The target is Beta-crystallin B2.

Target sequence: MASDHQTQAGKPQSLNPKIIIFEQENFQGHSHELNGPCPNLKETGVEKAGSVLVQAGPWVGYQYPGYRGLQYLLEKGDYKDSSDFGAPHPQVQSVRRIRDMQWHQRGAFHPSN

Starting minibinder sequence: SEEEEEEEEIRAEVYKKFPPSPEIIELAKTPEGRKKLRIKMNKFLNEASKRYVALREQIADFLYHYLEYIEELAEQQ

Structure prediction before any mutation:
């Protein structure tokens, strides 16, 4: 089968994956494609963000699952290693689009009482 | 929407008071400079988020839009 060993690398399943996270630098190693929020990248088998391709942005990557810890804005573009988004280590374990952040919810404003 | 219009007006007022410097705009004209800006913005985001924990998502949203504004200015010049 032509491109069968490509495993989606040779042909995007949705034509336009919004973000692709690679476990190694320079877009190498196991990768995971996302079109929506991912609260726990550990479950995808890609626990590190060695490199990142953002096809449609913007996203925020987070140090820990559940959108906690250090934050990294990820605009459309390529990030060959974690230093390209300002992280000393490739620890990004959750990611979501800015449009998916909680402050867009109707309950974001809470009365003091 | 009314909410989007209000946010845009607030940002426009902030940009008037805190315009990006010519040096920052010049930096944004190349892909290498844009990456440096993103790195700087992420460092600032995390320092500000430590100080203003309850606003960390709003700070991220503001900085993203400010970065887009800088890039738009760089494309116009």
């Amino acid at each position: 089968m032509a491109s069968d060993h490509q495993t989606q690398a040779g042909k995007p399943q949705s034509l336009n994956p919004k973000i692709i996270i690679f476990e190694q630098e320079n877009f190498q190693g196991h990768s995971h494609e996302l079109n929506g929020p991912c609260p726990n990248l550990k479950e995808t088998g890609v626990e590190k963000a060695g490199s990142v391709l953002v096809q449609a942005g913007p996203w925020v990557g987070y140090q820990y699952p559940g959108y906690r810890g250090l934050q990294y804005l990820l605009e459309k573009g390529d990030y060959k290693d974690s230093s390209d988004f300002g992280a000393p280590h490739p620890q990004v374990q959750s990611v979501r689009r800015i449009r998916d952040m909680q402050w867009h919810q109707r309950g974001a404003f809470h009365p003091s009482n | 929407s009314e909410e989007e219009e209000e946010e845009e007006e607030i940002r426009a007022e902030v940009y008037k008071k805190f315009p990006p410097s010519p040096e920052i705009i010049e930096l944004a004209k190349t892909p290498e400079g844009r990456k440096k800006l993103r790195i700087k913005m992420n460092k600032f985001l995390n320092e500000a988020s430590k100080r203003y924990v309850a606003l960390r998502e709003q700070i991220a949203d503001f900085l993203y839009h400010y970065l887009e504004y800088i890039e738009e200015l760089a494309e116009q010049q």

All structures and binding outcomes described here are computed predictions, not measurements.

## Mutant 1: Q58A

The starting design is the first reference. Its Gln58, in helix 4, rests against the target's Trp103. Does Q58A reduce the binder's predicted affinity?

Prediction: Yes, modelled affinity drops sharply. The mutant cannot be placed reliably on the target, so its contacts are unknown. Alanine may be too short to cover the broad tryptophan ring as glutamine does.

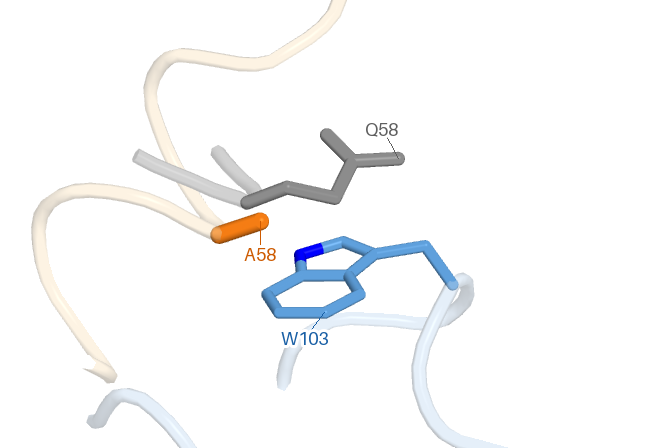
Q58A beside target Trp103, with the old side chain in gray, the new one in orange and the target in blue. Each close-up shows one of several predicted models, with close polar atoms joined by dashes; some don't hold up in repeat predictions, and the text doesn't count them.

## Mutant 2: A60I, Y64R, L67N

In binder helix 4, Ala60 grazes target Gln71, Leu73 and Ile98. Binder Tyr64 lies against target Pro58, Glu75 and Ile98, and binder Leu67 also meets Glu75. Can A60I, Y64R and L67N together be regarded as beneficial for engaging the target?

Prediction: No, the combination is inconsequential, and the reference stays. Ile60 contacts target Val60 and Ile98, Arg64 contacts target Pro58, Leu73 and Ile98, and Asn67 hydrogen-bonds to target Glu75. Binder Leu45 and Arg56 lose some contacts, so gains and losses may cancel.

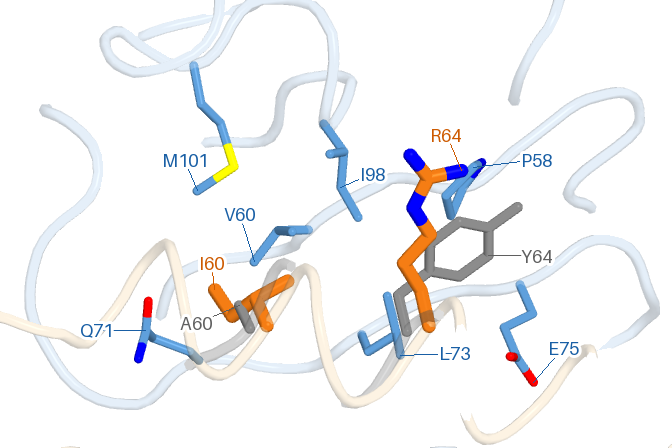
Y64R and A60I among target residues including Pro58, Val60, Leu73, Glu75 and Ile98.

## Mutant 3: R11E

Arg11, in binder helix 1, has no lasting contact with the target. Is the R11E mutant an improvement over the reference?

Prediction: No, it is a large step backward, and no dependable bound arrangement emerges. Interface contacts do not explain this. Another negative charge on a glutamate-rich helix might unsettle the binder's own fold.

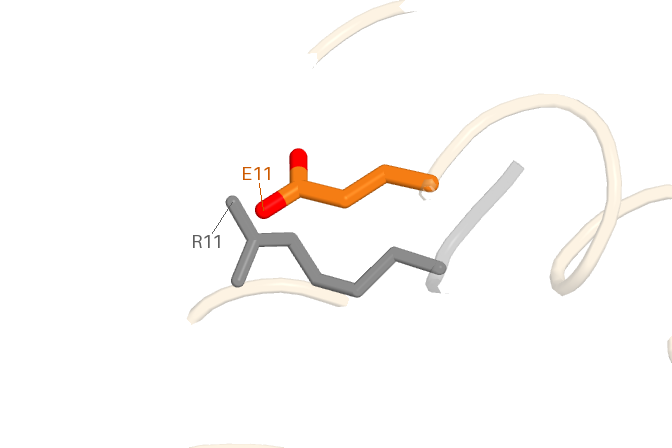
R11E laid onto the reference's pose, with no target residue near enough to draw.

## Mutant 4: E57H

Glu57, in binder helix 4, forms a salt bridge with target Arg96, touches Met101 and hydrogen-bonds to the backbone of Gln102 and Trp103. Would you expect E57H to destabilise the complex?

Prediction: Yes, the complex is likely destabilised. His57 sits against target Tyr62 and Trp103, while binder Arg56 leaves Tyr62. The rigid ring probably fits this site poorly and offers too little in exchange for the lost polar bonds.

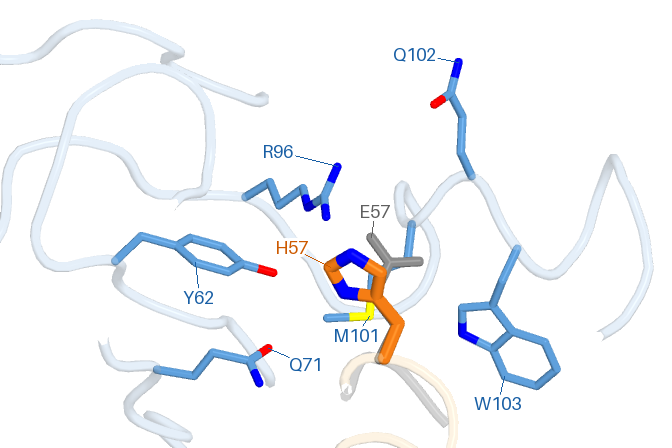
E57H with target Tyr62, Arg96, Met101, Gln102 and Trp103.

## Mutant 5: M41L, L67Y, E71N

Met41, in binder helix 3, makes no regular target contact. In helix 4, Leu67 touches target Glu75, and the binder's Glu71 holds a like charge near that same residue. Do M41L, L67Y and E71N reduce predicted affinity?

Prediction: No, computed affinity increases, and this mutant becomes the reference. Tyr67 both touches and hydrogen-bonds to target Glu75, while binder Leu41 and Asn71 stay off the interface. The added bond and the relief of repulsion could both help, though this mutant cannot separate their effects.

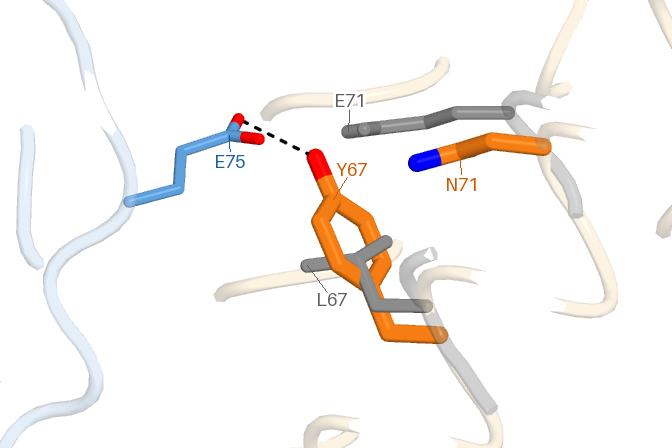
L67Y and E71N near target Glu75.

## Mutant 6: N46M

Asn46, in binder helix 3, nestles against target Leu70 and Gln71 and hydrogen-bonds to the Gln71 backbone. Can N46M be regarded as beneficial?

Prediction: No, it is highly detrimental. Met46 touches target Leu70 and Tyr72, but binder positions 46 and 42 both lose their bonds to the target's Gln71 backbone. New salt bridges from helix 1 do not compensate, suggesting that this exposed backbone needs a polar partner.

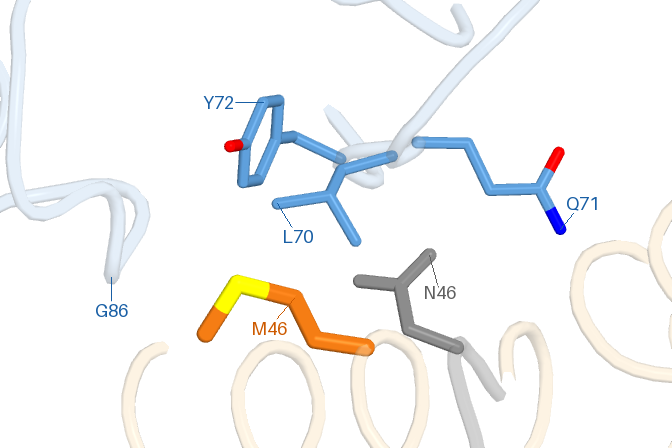
N46M with target Leu70, Gln71, Tyr72 and Gly86.

## Mutant 7: K35R

Lys35, in binder helix 3, lies along target Asp84 and forms a salt bridge with it. Does K35R improve on the reference?

Prediction: No, it is a step backward. Arg35 keeps the salt bridge but loses the close packing. Charge alone seems insufficient, and lysine's slimmer tip may fit better.

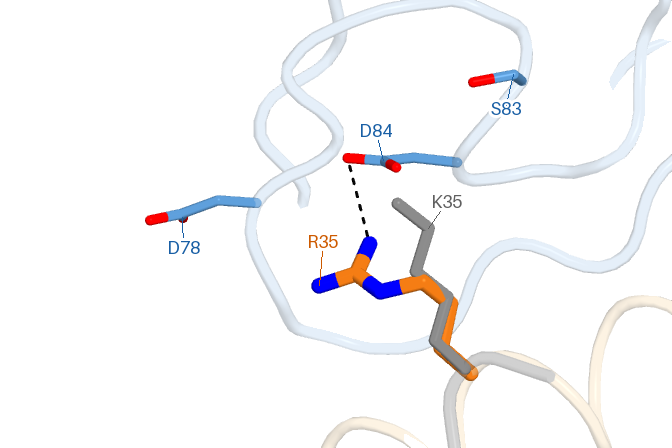
K35R near target Asp78, Ser83 and Asp84.

## Mutant 8: I39N, N42M, D61L

In binder helix 3, Ile39 covers target Gly86. Binder Asn42 touches target Tyr72 and hydrogen-bonds to the backbone of Gln71 and Leu73. Asp61, in helix 4, meets target Ile98 and Trp103. Would you expect I39N, N42M and D61L to destabilise the complex?

Prediction: Yes, it is likely destabilised severely. Asn39 only skims target residues 83 to 86, Met42 lies on the target strand without hydrogen bonds, and Leu61 retains only target Trp103. Losing the backbone bonds is a plausible cause, but any of the mutations could contribute.

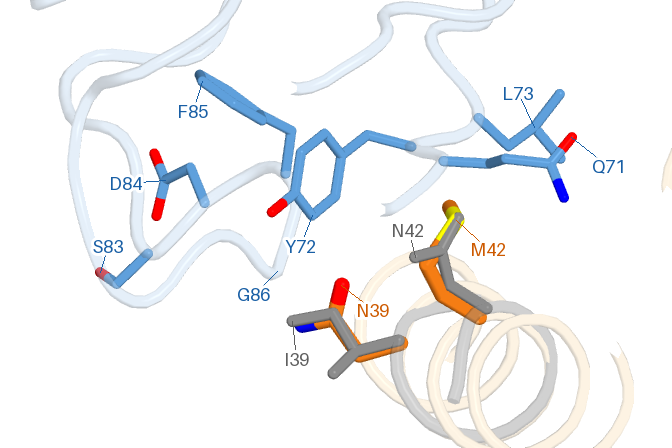
N42M and I39N with target Gln71 to Leu73 and Ser83 to Gly86.

## Mutant 9: R56K

Arg56, in binder helix 4, touches target Gln71 and hydrogen-bonds to the backbone of the target's Tyr67 and Gly69. Does R56K reduce predicted affinity?

Prediction: Yes, modelled affinity falls steeply. Lys56 keeps the contacts with target Tyr67 and Gln71 but loses Gly69. Arginine's branched tip can span separate backbone carbonyls, which lysine's single amino group probably cannot manage in this loop.

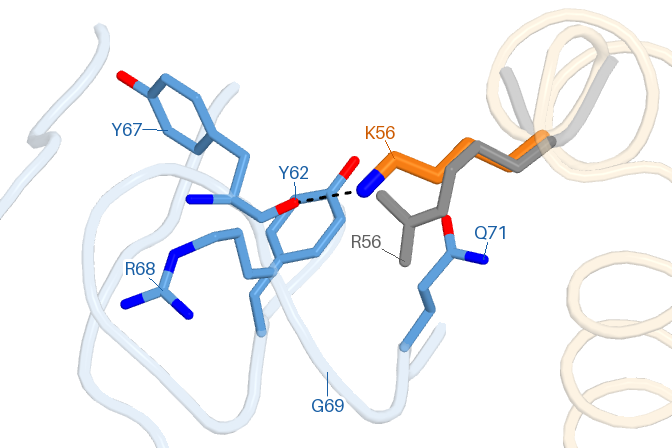
R56K with target Tyr62, Tyr67, Arg68, Gly69 and Gln71.

## Mutant 10: Y67L

The binder's Tyr67, in helix 4, leans on target Glu75 and hydrogen-bonds to it. Can Y67L, a return to the starting residue, be regarded as beneficial?

Prediction: No, it is detrimental. Leu67 hardly reaches target Glu75, and binder Glu68 now sits near that like charge. Because Leu41 and Asn71 remain in the binder, this isolates a benefit of tyrosine, probably its combination of reach and a hydrogen-bonding hydroxyl.

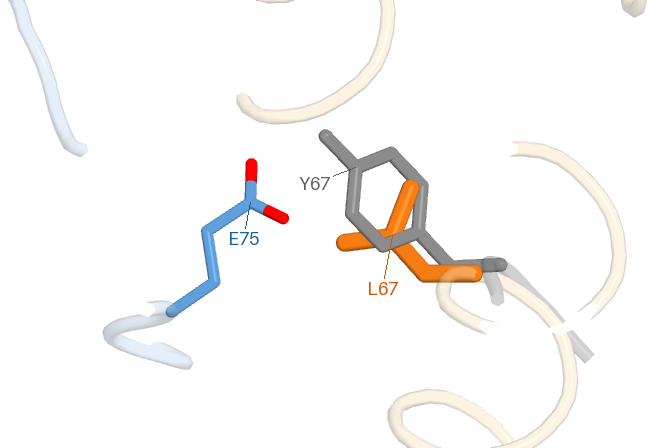
Y67L beside target Glu75.

## Mutant 11: E7K

Glu7, in binder helix 1, touches target Trp103 in the starting design but has no persistent contact in the reference. Is the E7K mutant an improvement?

Prediction: Yes, it is an improvement and becomes the reference. Lys7 only brushes target Trp103, so direct contacts explain little. A positive charge may ease repulsion among the neighbouring binder glutamates.

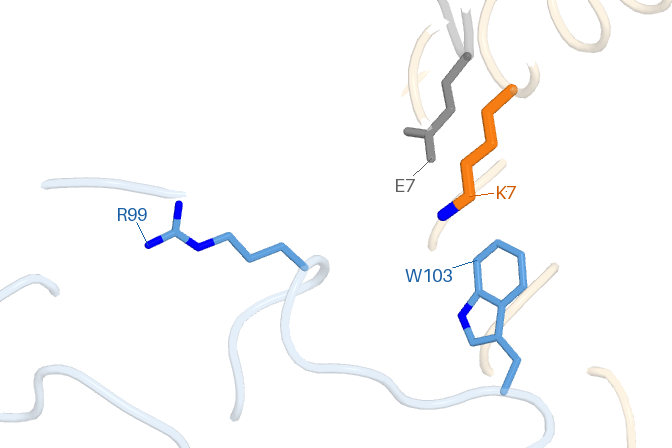
E7K near target Arg99 and Trp103.

## Mutant 12: N46D

Binder Asn46 still contacts target Leu70 and Gln71, bonding to the latter's backbone. Would you expect N46D to destabilise the complex?

Prediction: Yes, the complex is likely much less stable. Asp46 keeps only a faint contact with target Leu70, and binder Asn42 also loses its bond to target Gln71. Aspartate matches asparagine in size but, like methionine, lacks a side-chain hydrogen-bond donor, which appears to be what this position needs.

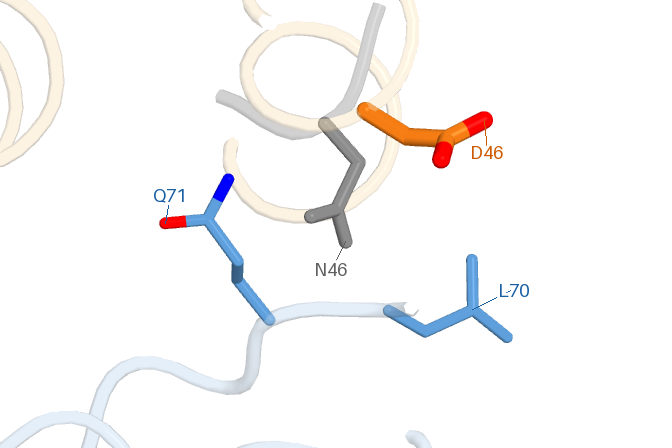
N46D with target Leu70 and Gln71.

## Mutant 13: I39L

Ile39, in binder helix 3, sits against target Gly86. Does I39L reduce predicted affinity?

Prediction: No, computed affinity rises, making this mutant the reference. Leu39 settles against target Phe85 instead, with other contacts unchanged. Leucine branches farther from the backbone, which may suit both this surface and the binder's helix.

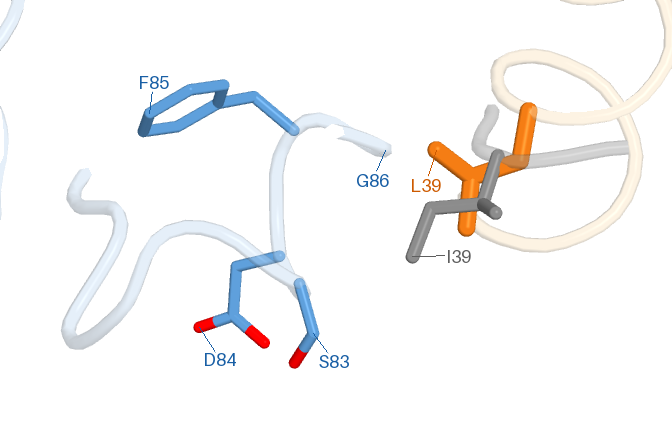
I39L with target Ser83, Asp84, Phe85 and Gly86.

## Mutant 14: E57S

Binder Glu57 now pairs its charge with target Arg96 and touches Met101. Can E57S be regarded as beneficial for engaging the target?

Prediction: No, it is inconsequential and is not kept. The binder shifts, with Ser57 making a backbone hydrogen bond to target Arg96 and binder Asp61 taking over the salt bridge. Binder Gln58 and Asp61 leave target Trp103. Small serine may permit a compensating rearrangement that histidine does not.

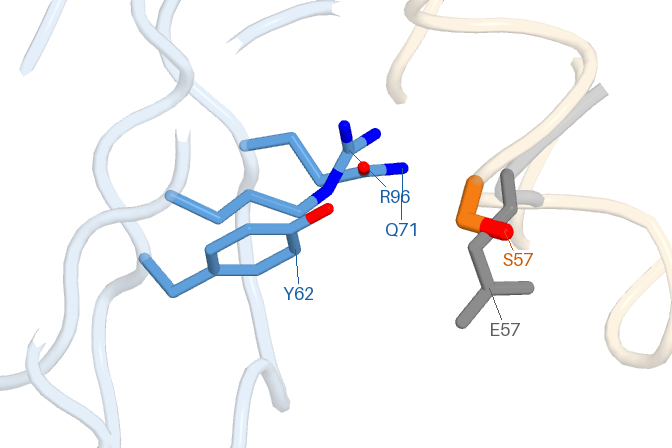
E57S with target Tyr62, Gln71 and Arg96, the old binder laid onto the new pose.

## Mutant 15: R56F

Binder Arg56 bonds to the target backbone at Tyr67 and Gly69 and touches Gln71, while lying near the like charge of target Arg96. Is the R56F mutant an improvement over the reference?

Prediction: No, it is a major step backward, with no trustworthy placement on the target. Phenylalanine removes the repulsion but cannot donate side-chain hydrogen bonds. Together with R56K, this suggests that bridging the loop backbone is arginine's main contribution.

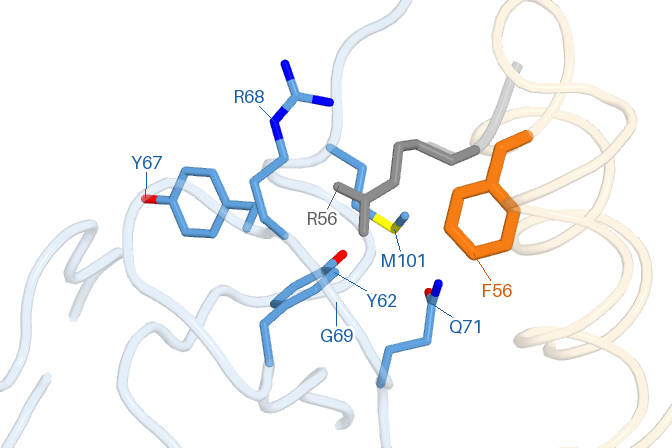
R56F among target residues including Tyr62, Tyr67, Gly69 and Gln71.

## Mutant 16: E57S, Q58A, Y67M

Along helix 4, binder Glu57 engages target Arg96 and Met101, binder Gln58 touches target Trp103, and binder Tyr67 bonds to target Glu75. Would you expect E57S, Q58A and Y67M to destabilise the complex?

Prediction: Yes, it is likely destabilised greatly. Ser57 hydrogen-bonds to target Arg96 and touches Met101, Ala58 still meets target Trp103, and Met67 contacts target Glu75 without a hydrogen bond. Since E57S alone is neutral, the smaller side chain at 58 and the missing hydroxyl at 67 are the likelier causes, although their shares are unknown.

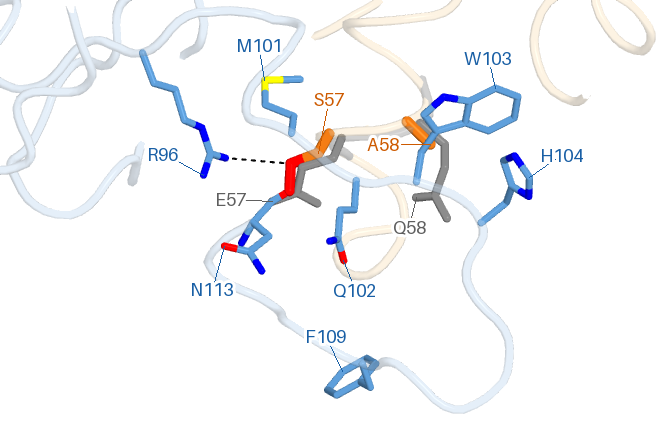
E57S and Q58A among target residues including Arg96, Met101, Gln102 and Trp103.

## Mutant 17: R38N, L45Y, S49N

In helix 3, binder Arg38 forms a salt bridge with target Glu75, touches Tyr79 and bonds to the Asp84 backbone. Binder Leu45 covers target Gln71 and Leu73, and binder Ser49 hydrogen-bonds to that Gln71. Do R38N, L45Y and S49N reduce predicted affinity?

Prediction: Yes, modelled affinity decreases greatly, and the binder's position is too uncertain to assign contacts. The lost charge pair or crowding by larger side chains at 45 and 49 could be responsible, but no single mutation can be blamed.

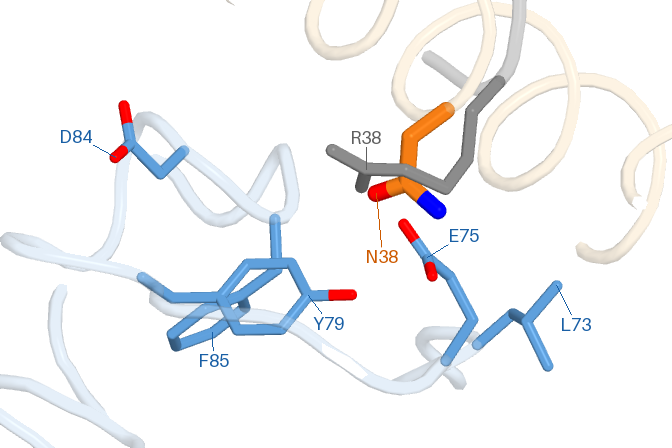
R38N with target Leu73, Glu75, Tyr79, Asp84 and Phe85.

## What does this target want from a binder?

The best design carries E7K, I39L, M41L, L67Y and E71N. It is predicted to bind far better than the start, with a confidently modelled interface.

Final sequence: SEEEEEKEEIRAEVYKKFPPSPEIIELAKTPEGRKKLRLKLNKFLNEASKRYVALREQIADFLYHYYEYINELAEQQ

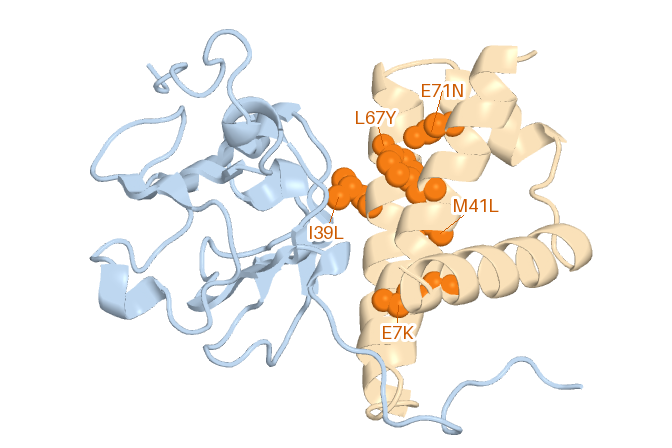
The whole final complex, with the target in pale blue, the binder in pale orange and side chains that differ from the start as orange spheres.

The predictions favor side chains that hydrogen-bond to the target's exposed backbone: binder Asn46 for target Gln71, binder Arg56 for target Tyr67 and Gly69, and probably binder Asn42 for target Gln71 and Leu73.

Around these, they favor lysine at 35 against target Asp84, leucine at 39 against target Phe85, glutamine over alanine at 58 against target Trp103, and tyrosine at 67 against target Glu75. Binder Arg38, Leu45 and Ser49 appear worth keeping, though the evidence covers them only as a group. Position 57 accepts glutamate or serine but fares worse with histidine. In binder helix 1, Lys7 and Arg11 are preferred to glutamate despite little or no target contact.

The predictions argue against replacing the backbone-binding residues with hydrophobic ones, and against assuming that similar residues are interchangeable: N46D, R56K and K35R all weaken modelled binding.